# Designing a minibinder for a type I restriction endonuclease

A tyrosine on a loop offers both an aromatic ring for packing and a hydroxyl for hydrogen bonding. It marks a site on the target, a type I restriction endonuclease from Sporomusa ovata, represented here by what may be a single domain.

Target sequence: MPNFISEEDIEQAAIKKLVQENDYDFLNCMTAEPETLPDGSGRDNKKQVILPTVLFNSLCDINPNLPVEVIRKVADELMKTPASAVIMQENYRNYNKLRNGILVEYEKNGRKTPDRLKVIDFERPTQNRFTVVSQLWIKGEVHWRRPDLIIYINGLPGARIKIVQIKYGKFPINCYNN

The binder has 64 residues and meets the site with two helices.

Starting sequence: MKERRRTREELEEEAMEIYSKLWRMGFSEDSDASDEEIISLLIRFRKVLKRVEKVREEEEEEEE

Modelled complex:
């Protein structure tokens, strides 16, 4: 057999190094068709770039003193944030949310109690969830994308690794089988 | 010259800088970063975060 290293072998080596050697979690979201849901990500549609289940669970993990309904409300609000606003650092409000947390209020015995909801735990960083997501279909403005790997912290996207990318969209590769 | 030990705040700032860089690399169509560079940053990110946790644990032990 020839010495051939496939793109799949390169992807699996990266997963092994991150997941097995560096404590990243793993989630495989491969589906045969781009439109197929559920895909394991917990998303309601393919335009979402945030992992809803991972986000909610992560926020619960790092904010154990906050009521669950407050956490769910904030998670739902984060899900409404456009991907461009999540990505762009020029948006000082998103940066402040990442570094300083999100102001919340909740009722305790009829009194409004102010608090801050952490999005990333900098005091106990091992409480954050670091997830390698494989084969996630994302529908962009013009094209479908499927990065080989996307790296998430607490369900928020951080980095993508592009070993092999197949684009679906207005110019489908196989228009007979869409 | 000996390199001084990093404070928890310095490590936290490095972690945030790495996260910010990974964020830009992940969703920027103009990024020139190679896969190896991204993987190296991910490994560094986890090491820095583990170092923050270690320093915090040392601080808590000293207060006891």
């Amino acid at each position: 057999m020839p010495n051939f290293i496939s793109e799949e072998d390169i992807e699996q080596a990266a997963i092994k190094k991150l997941v097995q050697e560096n404590d990243y979690d793993f989630l495989n979201c491969m589906t045969a068709e781009p439109e197929t849901l559920p895909d394991g990500s917990g998303r309601d549609n393919k335009k979402q770039v945030i992992l809803p289940t991972v986000l909610f669970n992560s926020l619960c993990d790092i904010n154990p003193n906050l009521p669950v309904e407050v956490i769910r409300k904030v998670a739902d609000e984060l899900m409404k944030t456009p991907a461009s606003a999540v990505i762009m650092q020029e948006n000082y409000r998103n940066y402040n949310k990442l570094r300083n947390g999100i102001l919340v209020e909740y009722e305790k015995n009829g009194r409004k109690t102010p608090d801050r909801l952490k999005v990333i735990d900098f005091e106990r960083p091992t409480q954050n969830r670091f997830t390698v997501v494989s084969q996630l279909w994302i529908k962009g403005e013009v094209h479908w994308r499927r990065p080989d790997l996307i790296i998430y912290i607490n369900g928020l996207p951080g980095a993508r690794i592009k070993i092999v990318q197949i684009k679906y969209g207005k110019f489908p590769i196989n228009c007979y089988n869409n | 010259m000996k390199e001084r030990r990093r404070t928890r705040e310095e490590l936290e700032e490095e972690a945030m800088e790495i996260y910010s860089k990974l964020w830009r690399m992940g969703f920027s169509e103009d990024s020139d970063a190679s896969d190896e560079e991204i993987i190296s940053l991910l490994i560094r990110f986890r090491k820095v975060l583990k170092r923050v946790e270690k320093v915090r644990e040392e601080e808590e032990e000293e207060e006891e």

All structures and binding changes here come from computation, not laboratory measurement. Each design is made from, and compared with, the best one so far, called the template.

## L22Y and F27W

On binder helix 1, L22 rests against target A159, and F27 against target I87 and P157. What happens when both grow larger?

Result: The design is predicted to bind more weakly, so the starting template stays. No reliable binding arrangement emerges. The bigger rings may crowd the surface, but there are no contacts to confirm this.

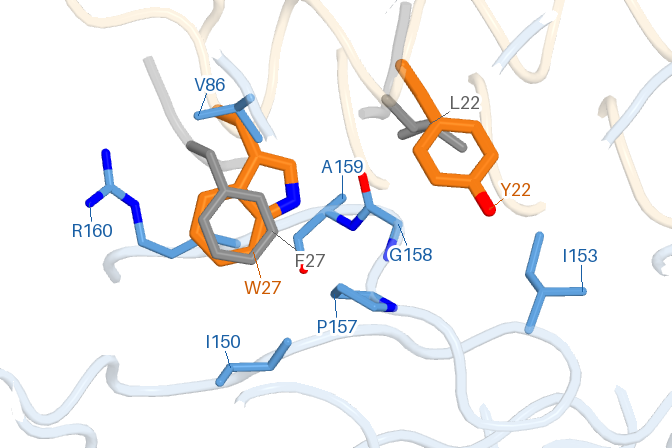
Binder replacements L22Y and F27W, with old side chains gray, new ones orange and target residues, including P157 and A159, blue. Only one of the repeated predictions is pictured each time, with dashes for its possible hydrogen bonds; only those that persist from model to model count as bonds in the text.

## E13M and R46D

Binder E13, on helix 1, grazes target R99. R46, on helix 2, lies against target Y24 and F130 and hydrogen-bonds to the N22 backbone. How do methionine and aspartate compare?

Result: The pair is expected to reduce affinity sharply and is discarded. The binder's placement becomes uncertain. Aspartate lacks arginine's reach and hydrogen-bond donors, a plausible cause, though E13M may contribute.

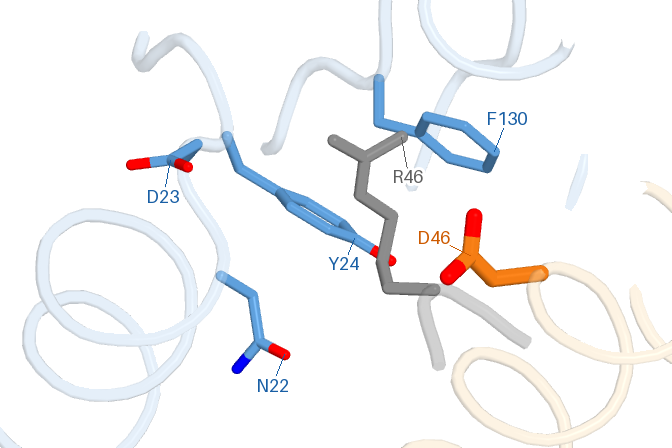
Binder R46D with target N22, D23, Y24 and F130.

## R24L and F45D

Binder R24, on helix 1, has no lasting target contact, while F45, on helix 2, sits against target F130 and I153. What follows from leucine and aspartate here?

Result: The modelled interface deteriorates, and the template stands. No dependable geometry is available, but putting a charge against hydrophobic side chains is a likely cost.

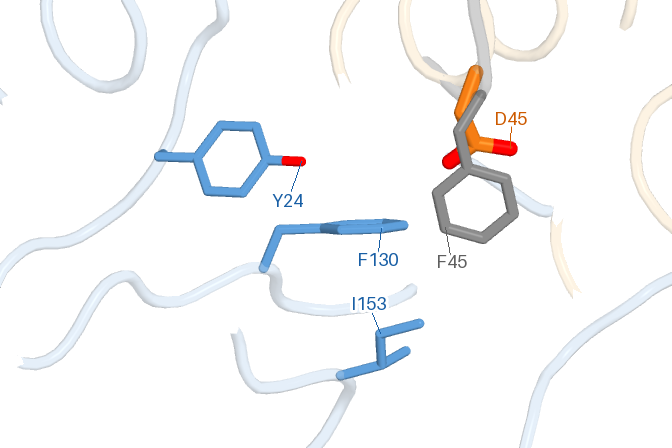
Binder F45D with target Y24, F130 and I153.

## E12I and M16F

On binder helix 1, E12 only brushes target F122, and M16 nestles against target Y95, L98 and F122. How do isoleucine and phenylalanine fare?

Result: This design is predicted to bind more tightly and becomes the template. I12 meets target F122 and E123, F16 meets target R99 and F122, and binder R8 gains a salt bridge to E123. Isoleucine probably suits the F122 ring better than a carboxylate does, although the replacements' effects cannot be separated.

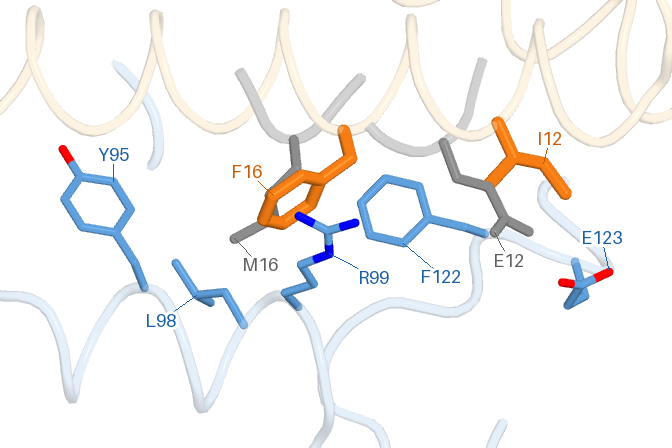
Binder E12I and M16F with target Y95, L98, R99, F122 and E123.

## R8W and L49S

Binder R8, on helix 1, forms that salt bridge with target E123, and L49, on helix 2, covers target P125 and F130. What do tryptophan and serine do?

Result: Predicted binding weakens, and neither is kept. W8 touches E123 without pairing charges, and S49 reaches only P125. These losses seem to outweigh new hydrogen bonds from binder E53 to target T126.

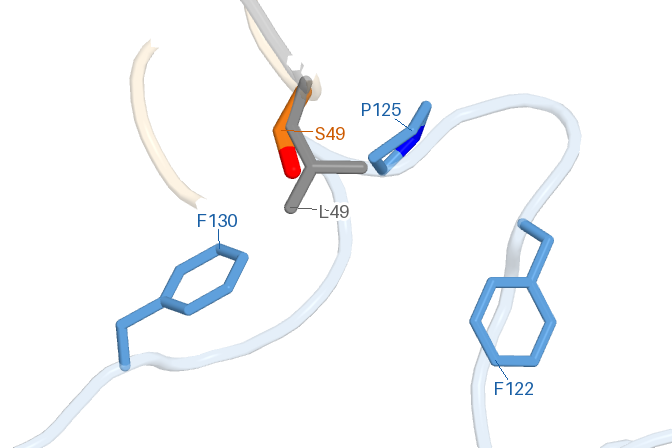
Binder L49S with target F122, P125 and F130.

## E53L and R56H

Late in binder helix 2, E53 touches target T126, and R56 lies near the similarly charged target R124. What is the effect of leucine and histidine?

Result: The replacements are expected to reduce affinity and are dropped. L53 merely skims target P125 and T126, and H56 has no steady partner. Any relief of repulsion apparently fails to offset the diminished contact.

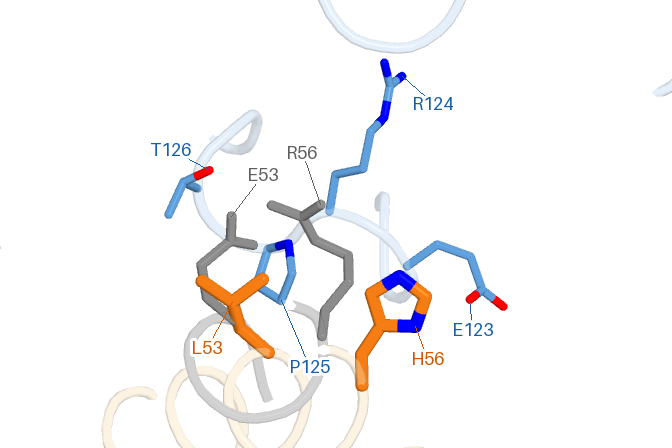
Binder E53L and R56H with target E123, R124, P125 and T126.

## G26S and I43V

Binder G26, near the end of helix 1, hydrogen-bonds through its backbone to target R160. I43, on helix 2, contacts target K17 and N22. How does the interface respond to serine and valine?

Result: The modelled interface improves greatly, making this the template. S26 keeps the original bond, adds one to the R160 backbone and fits against A159 and R160. Binder F27 leaves target I87 and settles along G158 to R160. Since V43 keeps the same partners, the closer fit to this target strand is the likelier explanation, though neither replacement is tested alone.

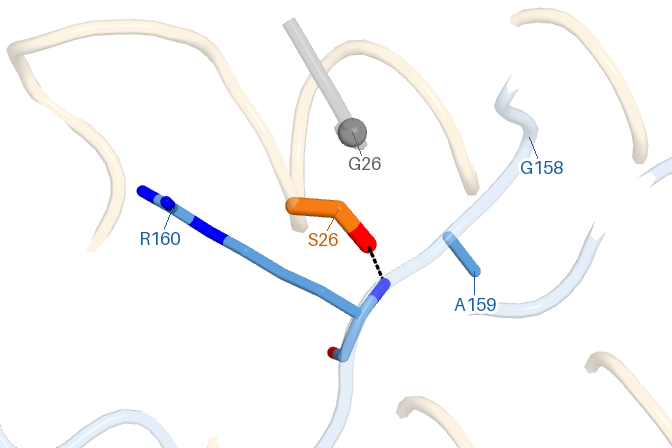
Binder G26S with target G158, A159 and R160.

## W23L and E53A

Binder W23, on helix 1, touches target V86 and hydrogen-bonds to the P157 backbone. Binder E53 now lies against target P125 and T126. What if both shrink?

Result: Predicted affinity is about the same, and the template is retained. L23 contacts target G158, A53 keeps P125, and binder R24 reaches target E90. The lost contacts may be minor, or the new ones may compensate.

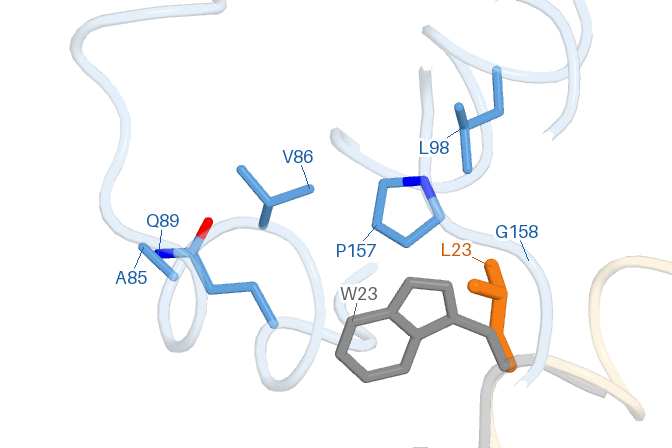
Binder W23L with target V86, P157 and G158.

## R8Q and L42Y

Binder R8 pairs with target E123. L42, on helix 2, sits among target L18, Y24, I151 and A159, its backbone hydrogen-bonded to Y24. How do glutamine and tyrosine perform?

Result: The design is predicted to bind more weakly and is set aside. Q8 hardly reaches E123. Y42 gains a hydrogen bond to the A159 backbone but loses L18, while binder S26 loses its bond to the target R160 backbone. Both the missing salt bridge and the ring's bulk could matter.

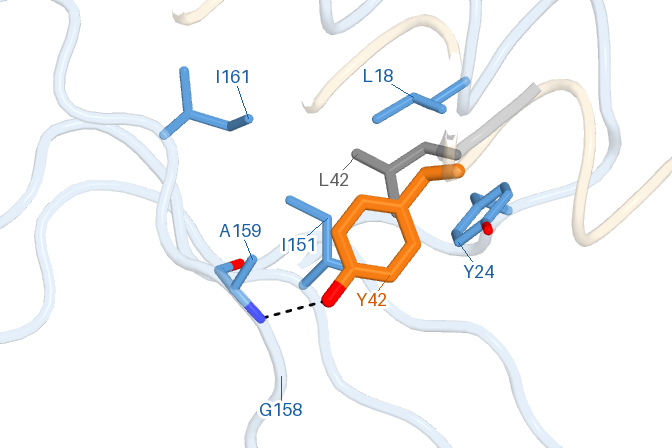
Binder L42Y with target L18, Y24, I151 and A159.

## I39F and L42S

On binder helix 2, I39 contacts target A14 and I161, a turn away from L42 in its pocket beside target Y24. What comes of enlarging the first and shrinking the second?

Result: The modelled interface deteriorates severely, leaving the template in place. F39 adds target K17 and L18 to its partners, but S42 scarcely meets Y24, I151 and A159. Extra packing nearby probably cannot make up for an underfilled hydrophobic pocket.

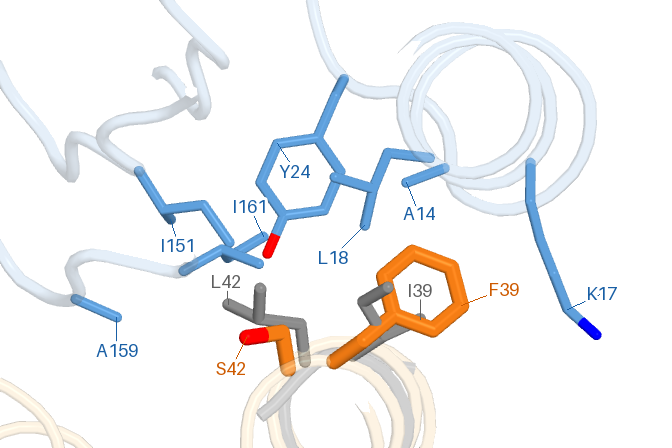
Binder I39F and L42S with target A14, L18, Y24, I151 and I161.

## S26A and D35N

Binder S26 touches target A159 and hydrogen-bonds with R160. D35, on helix 2, lies against target I161 and K162 and bonds to the K162 backbone. What do alanine and asparagine change?

Result: Together they are expected to reduce affinity, so the design is not adopted. N35 preserves aspartate's contacts, whereas A26 loses the bond to the R160 backbone. This suggests that the serine hydroxyl matters.

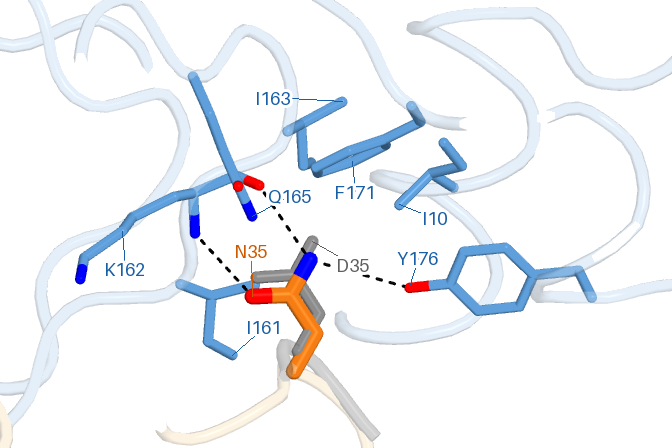
Binder D35N with target I161, K162 and I163.

## W23H and S28K

Binder W23 contacts target V86 and the P157 backbone, while S28, in the loop between the binder helices, has no regular partner. How do histidine and lysine affect binding?

Result: Modelled binding is essentially unchanged, as is the template. H23 makes a backbone-to-backbone hydrogen bond with target G158, and K28 finds no stable contact. Tryptophan again appears dispensable.

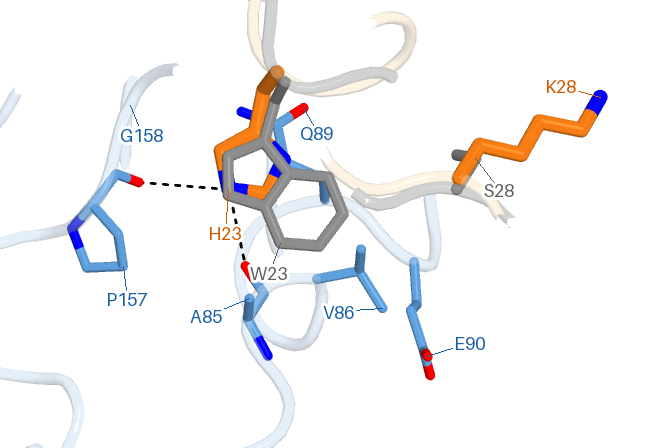
Binder W23H and S28K with target V86, P157 and G158.

## L42E and E53R

Binder L42 fills the pocket of target L18, Y24, I151 and A159, and binder E53 rests on target P125 and T126. What happens when one gains a charge and the other reverses its own?

Result: The design is predicted to bind far more weakly and is discarded. E42 hydrogen-bonds to Y24 and touches I151 but loses L18 and A159, while R53 keeps the same partners. A carboxylate in hydrophobic surroundings is the likely problem.

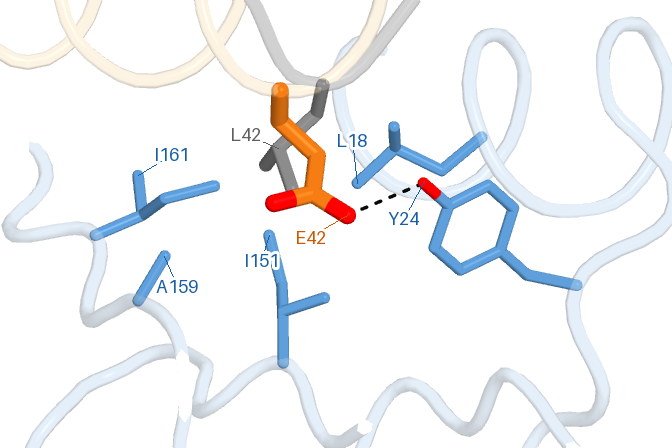
Binder L42E with target L18, Y24, I151 and A159.

## F16M and D35N

Binder F16 lies against target Y95, L98, R99 and F122, and binder D35 against target I161 and K162. How does restoring methionine work alongside asparagine?

Result: The pair is expected to enhance affinity, and both enter the template. Each keeps its predecessor's partners, so these contacts do not explain the gain. Elsewhere, target R99 trades a salt bridge with binder E13 for one with E9 and meets binder I12, while binder I39 reaches target K17. Flexible methionine may allow this adjustment, but neither replacement can be credited alone.

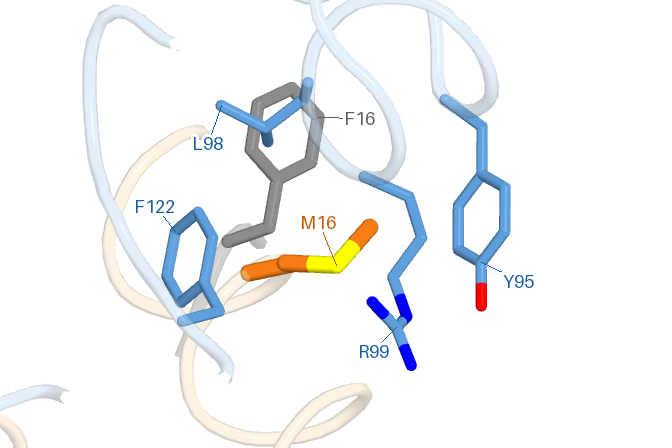
Binder F16M with target Y95, L98, R99 and F122.

## F27L and K50R

Binder F27 lies along the target strand from P157 to R160, and K50, on helix 2, forms a salt bridge with target D23. What do leucine and arginine bring?

Result: The modelled interface deteriorates sharply, and the template stays. L27 only grazes R160, and binder S26 loses its bond to that residue's backbone. R50 keeps the salt bridge and adds a hydrogen bond to target N22, so the missing aromatic ring is the more probable cause.

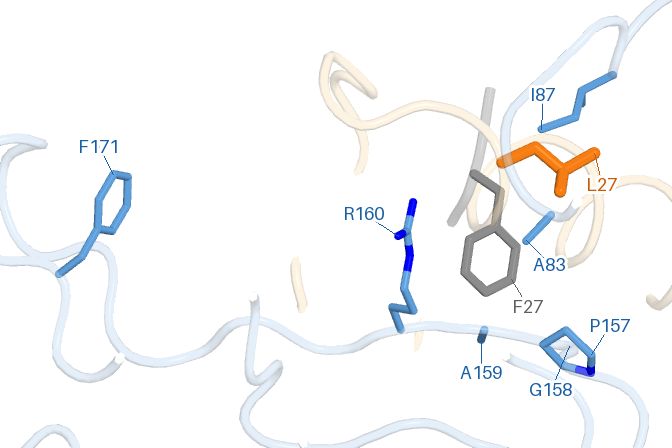
Binder F27L with target P157, G158, A159 and R160.

## The resulting design

The best design carries E12I, G26S, D35N and I43V, with methionine back at position 16. It is predicted to bind far more tightly than the start, with a confidently modelled interface.

Final sequence: MKERRRTREELIEEAMEIYSKLWRMSFSEDSDASNEEIISLLVRFRKVLKRVEKVREEEEEEEE

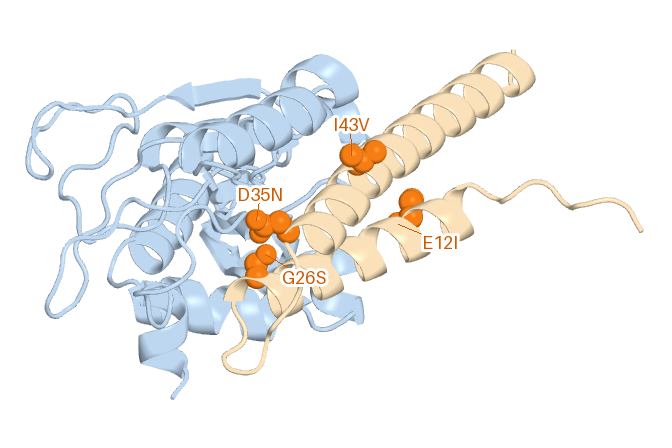
The whole final complex, with the target pale blue, the binder pale orange and side chains that differ from the start as orange spheres.

## What this target wants from a binder

The predictions favor a hydrophobic core with polar contacts at its edges, though paired replacements make each preference an inference. On binder helix 2, leucine at 42 suits the pocket beside target Y24, while F45 and L49 cover target F130. On helix 1, nonpolar I12 and M16 meet target F122, and a small hydroxyl-bearing residue at 26 with phenylalanine at 27 fits the target strand around R160. At the edges, binder R8 pairs with target E123, binder R46 and K50 pair with target D23, and binder N35 bonds to the target K162 backbone. Binder position 23 appears tolerant.

The predictions argue against tyrosine, serine or glutamate at binder position 42, aspartate at 45 or 46, serine at 49, and tryptophan or leucine at 27. They also disfavor giving up the positive charge at 8 or the hydroxyl at 26.